One phenylalanine stands out at this site on the target, the DUF669 domain-containing protein from Aerococcus christensenii. It sits in a strand, a broad nonpolar ring in a surface otherwise rich in polar and charged groups. The binder is a small protein of helices and strands.

Target sequence: MATLSELVNKTLENFDPKKDKIATQNNGLPTGQYDVVVNGVAFHVYESGYECISVDLKVIGGDYDGQHEFINWNVDPEYTTKSGEKFSEKYKGLFDKAIRTVLKFACVTEIDINSLNWTDQVELAESLQPAKGKQFVLSVTKEPNKNGKIYPDYEFISYDDEVPF

Starting binder sequence: MSEEEIEEMAEEIRQFMQNIPQNMSANASKDGILTLSSQYLDEDGDEVVQSFSIKFKSQEAAQRVLDKAVDAMRGGDLFEVAEILLEAQ

The two are predicted to dock like this:
Amino acid sequence: MATLSELVNKTLENFDPKKDKIATQNNGLPTGQYDVVVNGVAFHVYESGYECISVDLKVIGGDYDGQHEFINWNVDPEYTTKSGEKFSEKYKGLFDKAIRTVLKFACVTEIDINSLNWTDQVELAESLQPAKGKQFVLSVTKEPNKNGKIYPDYEFISYDDEVPF
Amino acid sequence: MSEEEIEEMAEEIRQFMQNIPQNMSANASKDGILTLSSQYLDEDGDEVVQSFSIKFKSQEAAQRVLDKAVDAMRGGDLFEVAEILLEAQ
């Protein structure tokens, strides 16, 4: 049984009492499946100079109706972290997954994957714009990893995948 | 609503978005609380959760503001986002 001191120390690992609001426990959708609509796809440049693609998914119906879930992807193999390490090397699993996720997203939103422009993230985001307004099932899985950290895992499921064969 | 209040809110939003999120979510609770939450990787590769919340009069009010604010955030104008959030309170 964890002591109160141990529970508090665990909370402080990812909670800053000077910056964070008390009601911060609702980080995203819980494990489940959700009908979503693509509200937008955008290329973002953060103030730090970091560049990514962001997808805004809005939940339709159910207990989470109206909630926006944003999924960010970085597919720039040359991006270097503040520590001087390439993101594609240090976070190789996340980088490889981002590429697969873009491909699955294109399929579920009925974009011809051969029409995607992989020149850079700006061109890729523009080739993904036809996804706006498309609907699909977002599957969310939140399970602790080996270190007890919870990483949300997303899958995109086409309604056509439920067609009998 | 003064320009100073708008600039302060825009700076708070900018600081929230300064960390590079893996994902982000936004909701409007039944109590009328608009919450932006993000999850990002720190220097050690550990996931960190951060949030920003504003209270409105009702869930319906919070939801209308949320939908409008996320569209403005997609356009990249944090000053417009701050105006939206402050004018709706």

That phenylalanine is the target's F70. In the starting complex, the binder's M24 pairs with it backbone to backbone and also packs against it, while V70 reaches it from the binder's helix 2. Around this center, the binder's D67 forms a salt bridge with the target's K58, R74 with D56, and R14 with E47. The target's tyrosines Y46 and Y50 meet the binder's first strand.

Every effect on binding described here comes from a structure prediction model's scoring of the interface. The structures are computed too; nothing has been measured. Each mutation is made on the incumbent, the best design so far.

## Trial 1: V70A

V70 sits in the binder's helix 2, facing the target. What does trimming it to alanine with V70A do?

Result: No real change in binding is predicted, and the starting design stays the incumbent. V70 packs on the target's H68 and F70; A70 keeps only F70. The pose shifts, and the binder's S37 loses its packing on N27. Alanine is still nonpolar, which may be why the smaller side chain is tolerated beside F70.

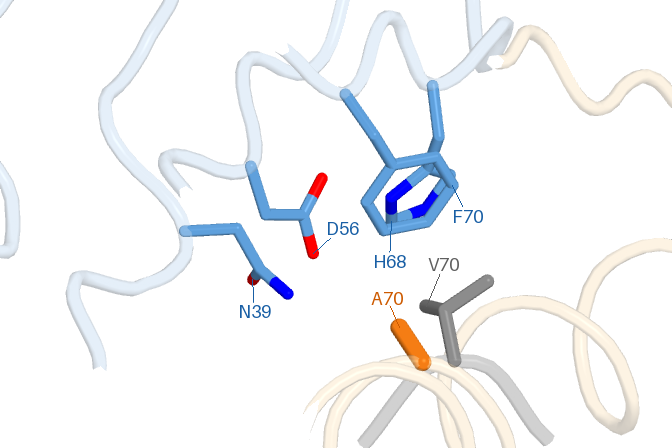
Close-up of V70A, with the old side chain in gray, the new one in orange, and the target's N39, D56, H68 and F70 in blue. These views use one predicted model apiece and draw its polar contacts as dashes; the description keeps to bonds found in a majority of the models.

## Trial 2: Q22L

Q22 lies in the binder's strand 1. How does the design fare when Q22L swaps a polar side chain for a nonpolar one of similar length?

Result: The mutant is expected to be a much stronger binder, and it becomes the incumbent. The backbone pairing with the target's N72 survives. As the pose shifts, the neighboring I20 gains packing on F87 and Y91, and N19 gains a backbone H-bond to S48. On helix 2, D71 loses its H-bond to N39 and R74 its packing on G40. No new contact is listed for L22's own side chain, so the inference is modest: a nonpolar residue seems to suit this stretch better than a polar one.

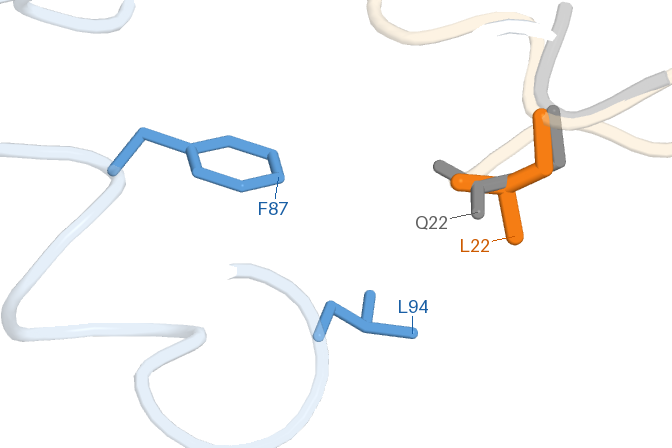
Close-up of Q22L, with the target's F87 and L94.

## Trial 3: E47R

The binder's E47 is in strand 3. Does reversing its charge with E47R matter?

Result: The two designs are predicted to bind about equally well, so the incumbent stays. Both side chains pack on the target's Y151, though E47's backbone H-bond to that residue is lost, as is S25's H-bond to Q67. Probably either long side chain can lie against the tyrosine, whatever its charge.

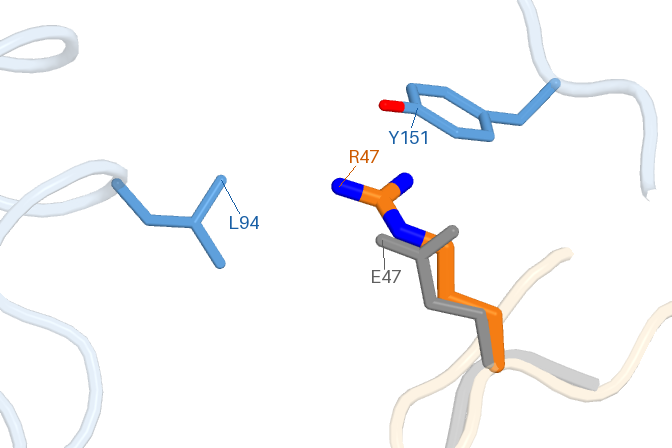
Close-up of E47R, with the target's L94 and Y151.

## Trial 4: N23S

N23 follows L22 in strand 1. Can it shrink to serine, as in N23S?

Result: It can, with no predicted gain or loss, and the incumbent is unchanged. Asparagine and serine both pack on the target's Y154. Both are small and polar, which may explain the match.

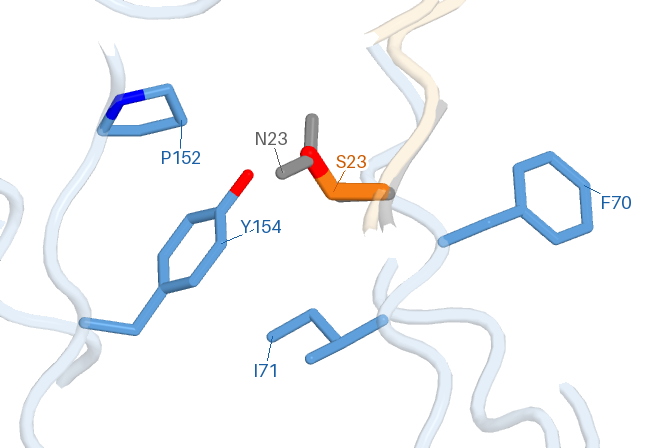
Close-up of N23S, with the target's F70, I71, P152 and Y154.

## Trial 5: P21Q

P21 sits between I20 and L22 in strand 1. What follows when P21Q replaces this compact nonpolar residue with a longer polar one?

Result: A large predicted loss follows, and the incumbent stands. P21 packs on the target's Y46 and Y50; Q21 keeps Y46 but loses Y50, and I20 lets go of Y91. The backbone H-bond to N72 persists, so it isn't enough by itself. Polar glutamine is probably a poorer partner for these aromatic rings than proline.

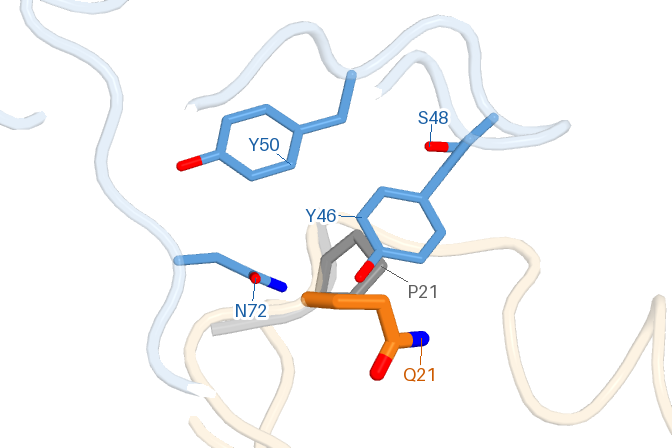
Close-up of P21Q, with the target's Y46, S48, Y50 and N72.

## Trial 6: V70A, R74M and F79R

V70 and R74 are both in helix 2, while F79 is in helix 3. What do V70A, R74M and F79R do together?

Result: The triple mutant is expected to be a stronger binder and becomes the incumbent. A70 still packs on the target's H68 and F70. R74 gives up its salt bridge with D56, but M74 packs broadly, on G40, V41, A42, S54, V55, D56 and F70. D71 regains its H-bond to N39, though it again sits near the like-charged D56. Position 79 has no steady target contact before or after. A flexible nonpolar methionine plausibly suits this partly nonpolar patch, but no trial separates the three mutations, so the credit is shared.

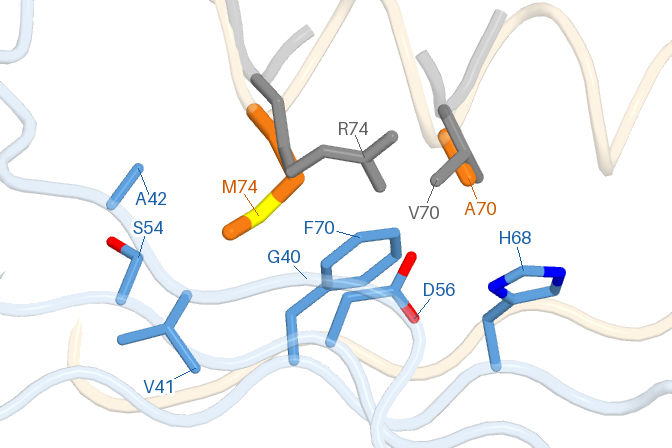
Close-up of R74M and V70A, with the target's G40, V41, A42, S54, D56, H68 and F70.

## Trial 7: L41K, S51Q and L78Q

L41 is in strand 2, S51 in strand 3 and L78 in helix 3. What happens when L41K, S51Q and L78Q make all of them longer or more polar?

Result: This is predicted to be a much weaker binder, and the incumbent holds. New contacts do form: K41 bonds to and packs on the target's Y151 in place of Y91, Q51 meets Q25, and Q78 H-bonds to E47. Meanwhile M17 loses Y46, I20 loses F87, and N19 loses its backbone H-bond to S48. The new polar contacts perhaps don't repay those losses, but the trial can't say which mutation is responsible.

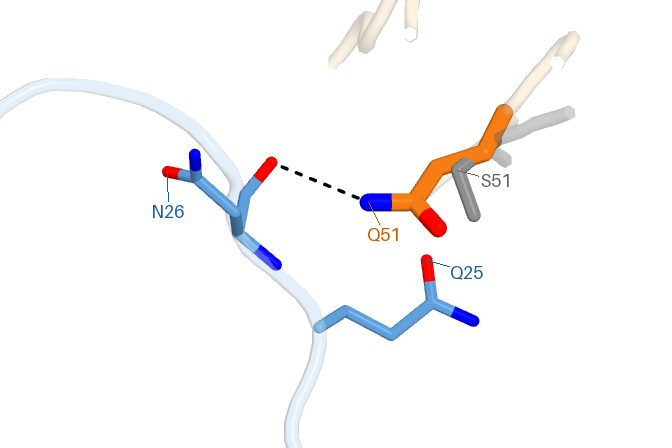
Close-up of S51Q, with the old binder laid onto the new pose and the target's Q25 and N26 drawn.

## Trial 8: L78K

Here L78 in helix 3 changes alone. How does L78K, which puts a positive charge there, compare?

Result: It, too, is expected to be a much weaker binder, leaving the incumbent in place. Leucine and lysine both only graze the target's E47, so the direct contact explains little. Elsewhere M17 loses Y46, I20 loses F87 and N19 loses its H-bond to S48, the same losses seen in the previous trial. Perhaps a nonpolar residue here helps the binder hold its own shape, though the contacts don't show it.

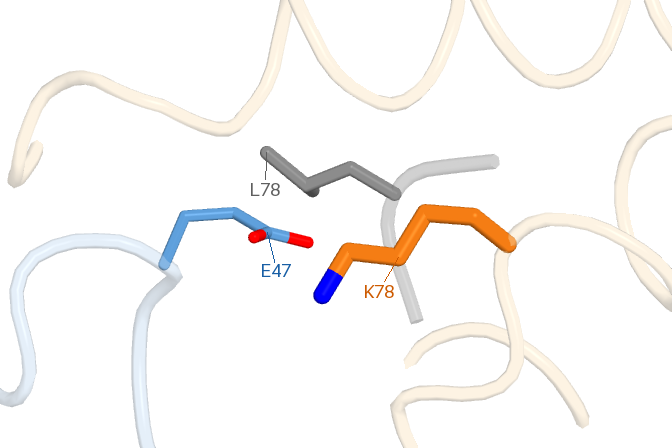
Close-up of L78K, with the target's E47.

## Trial 9: N27R, E43D and V49S

N27 is in strand 1, E43 in a loop and V49 in strand 3. Do N27R, E43D and V49S, taken together, move the prediction?

Result: Hardly at all; binding is predicted to be about level, and the incumbent remains. R27 trades N27's H-bond to the target's Q67 for packing on Y64 as well as Q67. D43 forms a salt bridge with K82, and S49 gains a backbone H-bond to Y151. These gains may lie too far out to count for much, or may offset one another; the combination can't tell.

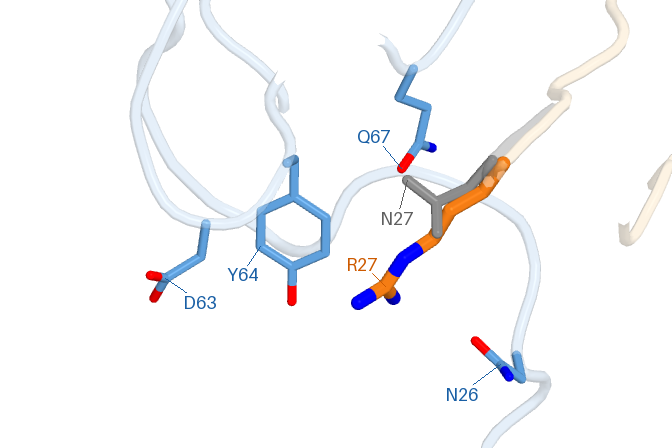
Close-up of N27R, with the target's N26, D63, Y64 and Q67.

## Trial 10: N23M, D42F and E43Y

N23 and D42 sit in strands 1 and 2, and E43 in the loop after D42. What comes of the larger, less polar side chains in N23M, D42F and E43Y?

Result: A large predicted loss, so the incumbent is kept. M23 leaves the target's Y154 for E69 and P152, Y43 packs on K82, and F42 has no steady contact. I20 loses F87 and Y91, and N19 its H-bond to S48. Bulk in this region may disturb the fit of strand 1, but the blame can't be assigned to any one mutation.

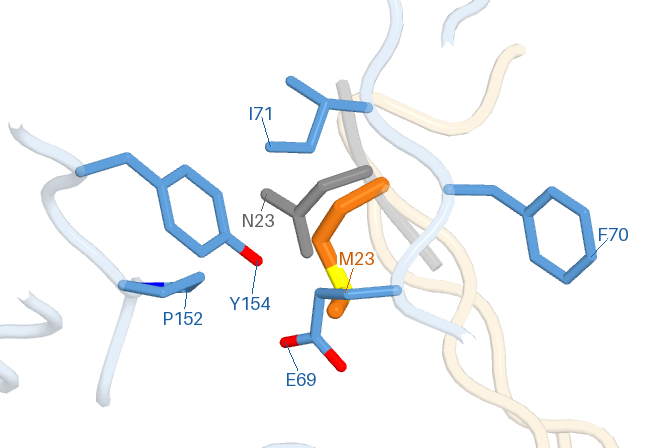
Close-up of N23M, with the target's E69, F70, I71, P152 and Y154.

## Trial 11: E43D

E43 sits in a loop. Is anything gained by shortening this acid with E43D alone?

Result: No change is predicted, and the incumbent stays. E43 only brushes the target's K90, whereas D43 forms a salt bridge with K82. The charge is the same in both, and a salt bridge at an exposed edge may add little.

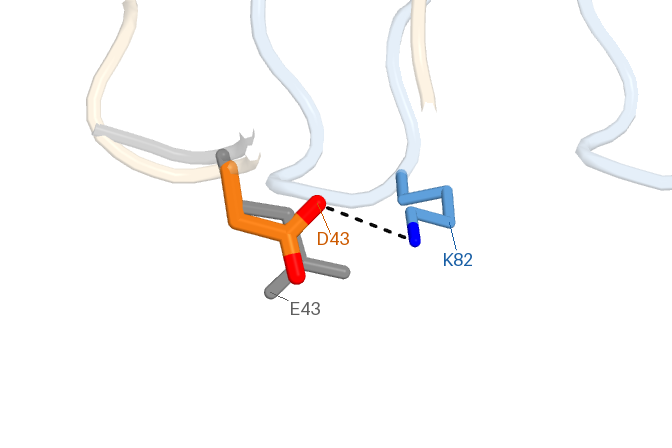
Close-up of E43D, with the target's K82.

## Trial 12: V48Y

V48 is in the binder's strand 3. Does the large aromatic side chain of V48Y help?

Result: No, it is expected to be a weaker binder, and the incumbent stands. Neither residue makes a steady contact with the target, so the contacts don't explain the loss.

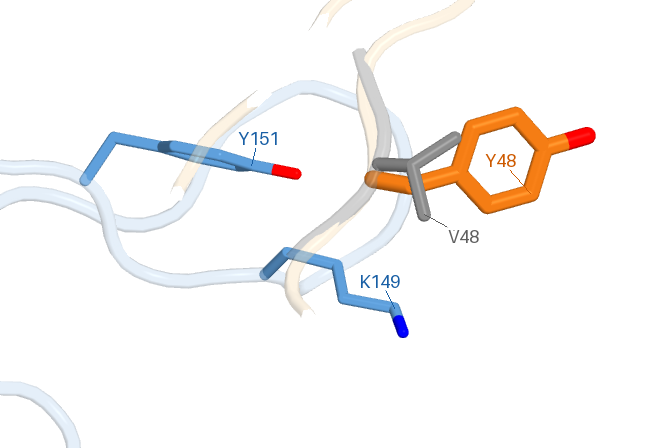
Close-up of V48Y, with the target's K149 and Y151.

## Trial 13: P21G

Position 21 comes up again. What if P21G removes the side chain entirely?

Result: The mutant is predicted to bind much more weakly, and the incumbent is retained. G21 keeps the backbone H-bond to the target's N72 but loses the packing on Y46 and Y50. I20 shifts onto Y46, leaving Y50 and F87. As with glutamine, the likely cost is proline's nonpolar contact with the tyrosines.

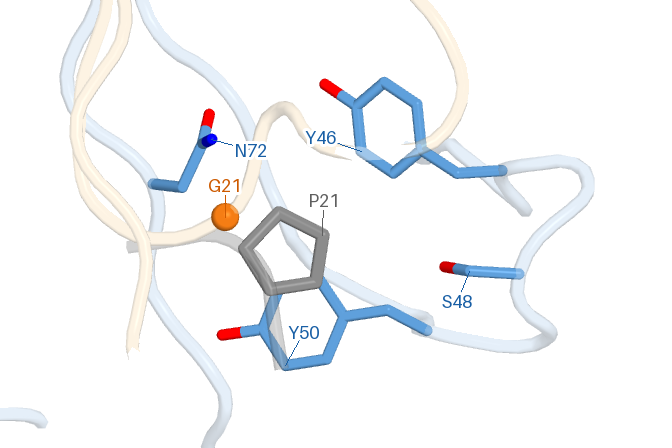
Close-up of P21G, with the target's Y46, S48, Y50 and N72.

## Trial 14: I20P

I20 begins strand 1. Can proline, also nonpolar, stand in for it through I20P?

Result: Not according to the model, which predicts a large loss; the incumbent is unchanged. I20 packs on the target's Y50, F87 and Y91, while P20 reaches only Y46 and Y50. R14 also loses its contacts with E47, including the salt bridge. Proline is probably too compact to fill isoleucine's place.

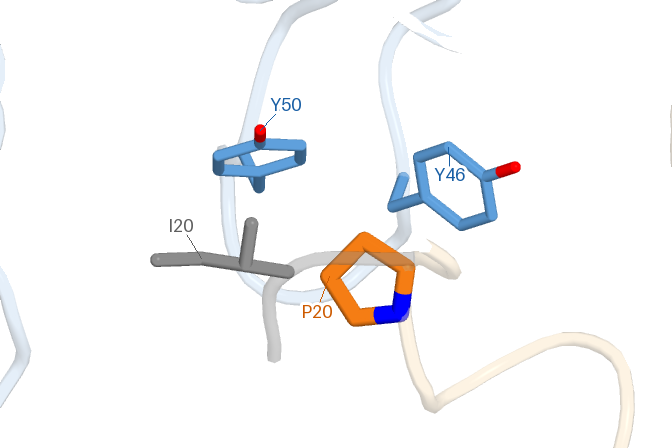
Close-up of I20P, with the old binder laid onto the new pose and the target's Y46 and Y50 drawn.

## Trial 15: I20Y

Then what about a larger side chain at the same position, I20Y?

Result: This is also expected to be a weaker binder, though the drop is less severe than with proline, and the incumbent remains. Y20 keeps Y50, F87 and Y91 and adds the target's T81, so the listed contacts don't account for the loss. Tyrosine may simply be too bulky here.

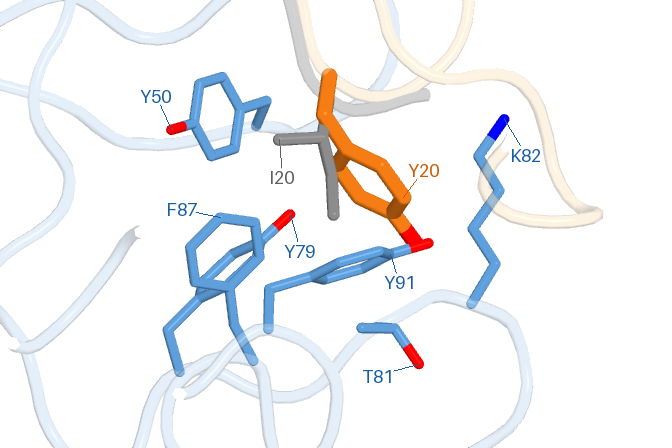
Close-up of I20Y, with the target's Y50, Y79, T81, K82, F87 and Y91.

## The final design

The best design overall is the incumbent from trial 6, which carries Q22L, V70A, R74M and F79R. It is predicted to be a much stronger binder than the starting design.

Final binder sequence: MSEEEIEEMAEEIRQFMQNIPLNMSANASKDGILTLSSQYLDEDGDEVVQSFSIKFKSQEAAQRVLDKAADAMMGGDLREVAEILLEAQ

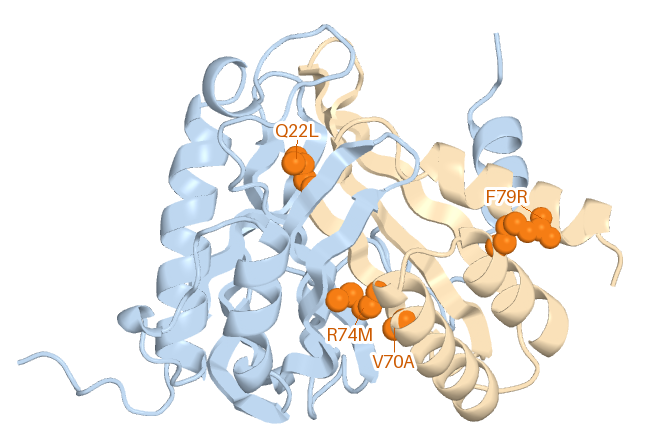
The whole final complex, with the target in pale blue, the binder in pale orange, and the side chains that differ from the start as orange spheres.

## What this target wants from a binder

The predictions favor a mostly nonpolar run at binder positions 20 to 22. Isoleucine at 20 suits the pocket lined by the target's Y50, F87 and Y91 better than proline or tyrosine. Proline at 21 suits Y46 and Y50 better than glutamine or glycine, and leucine at 22 is favored over glutamine.

On helix 2, the predictions favor a small nonpolar residue at 70 with methionine at 74, near F70 and the G40 to A42 strand. That advice is tentative: V70A alone changes little, and R74M was never tested alone.

Away from the main contacts, leucine at 78 is worth keeping over lysine, and valine at 48 over tyrosine. Position 23 accepts asparagine or serine, 43 either acid, and 47 either charge. Larger groups at 23, 42 and 43 fare badly together, with the cause unresolved.

The broader caution is that an added H-bond or salt bridge at the edge isn't predicted to make up for disturbing strand 1.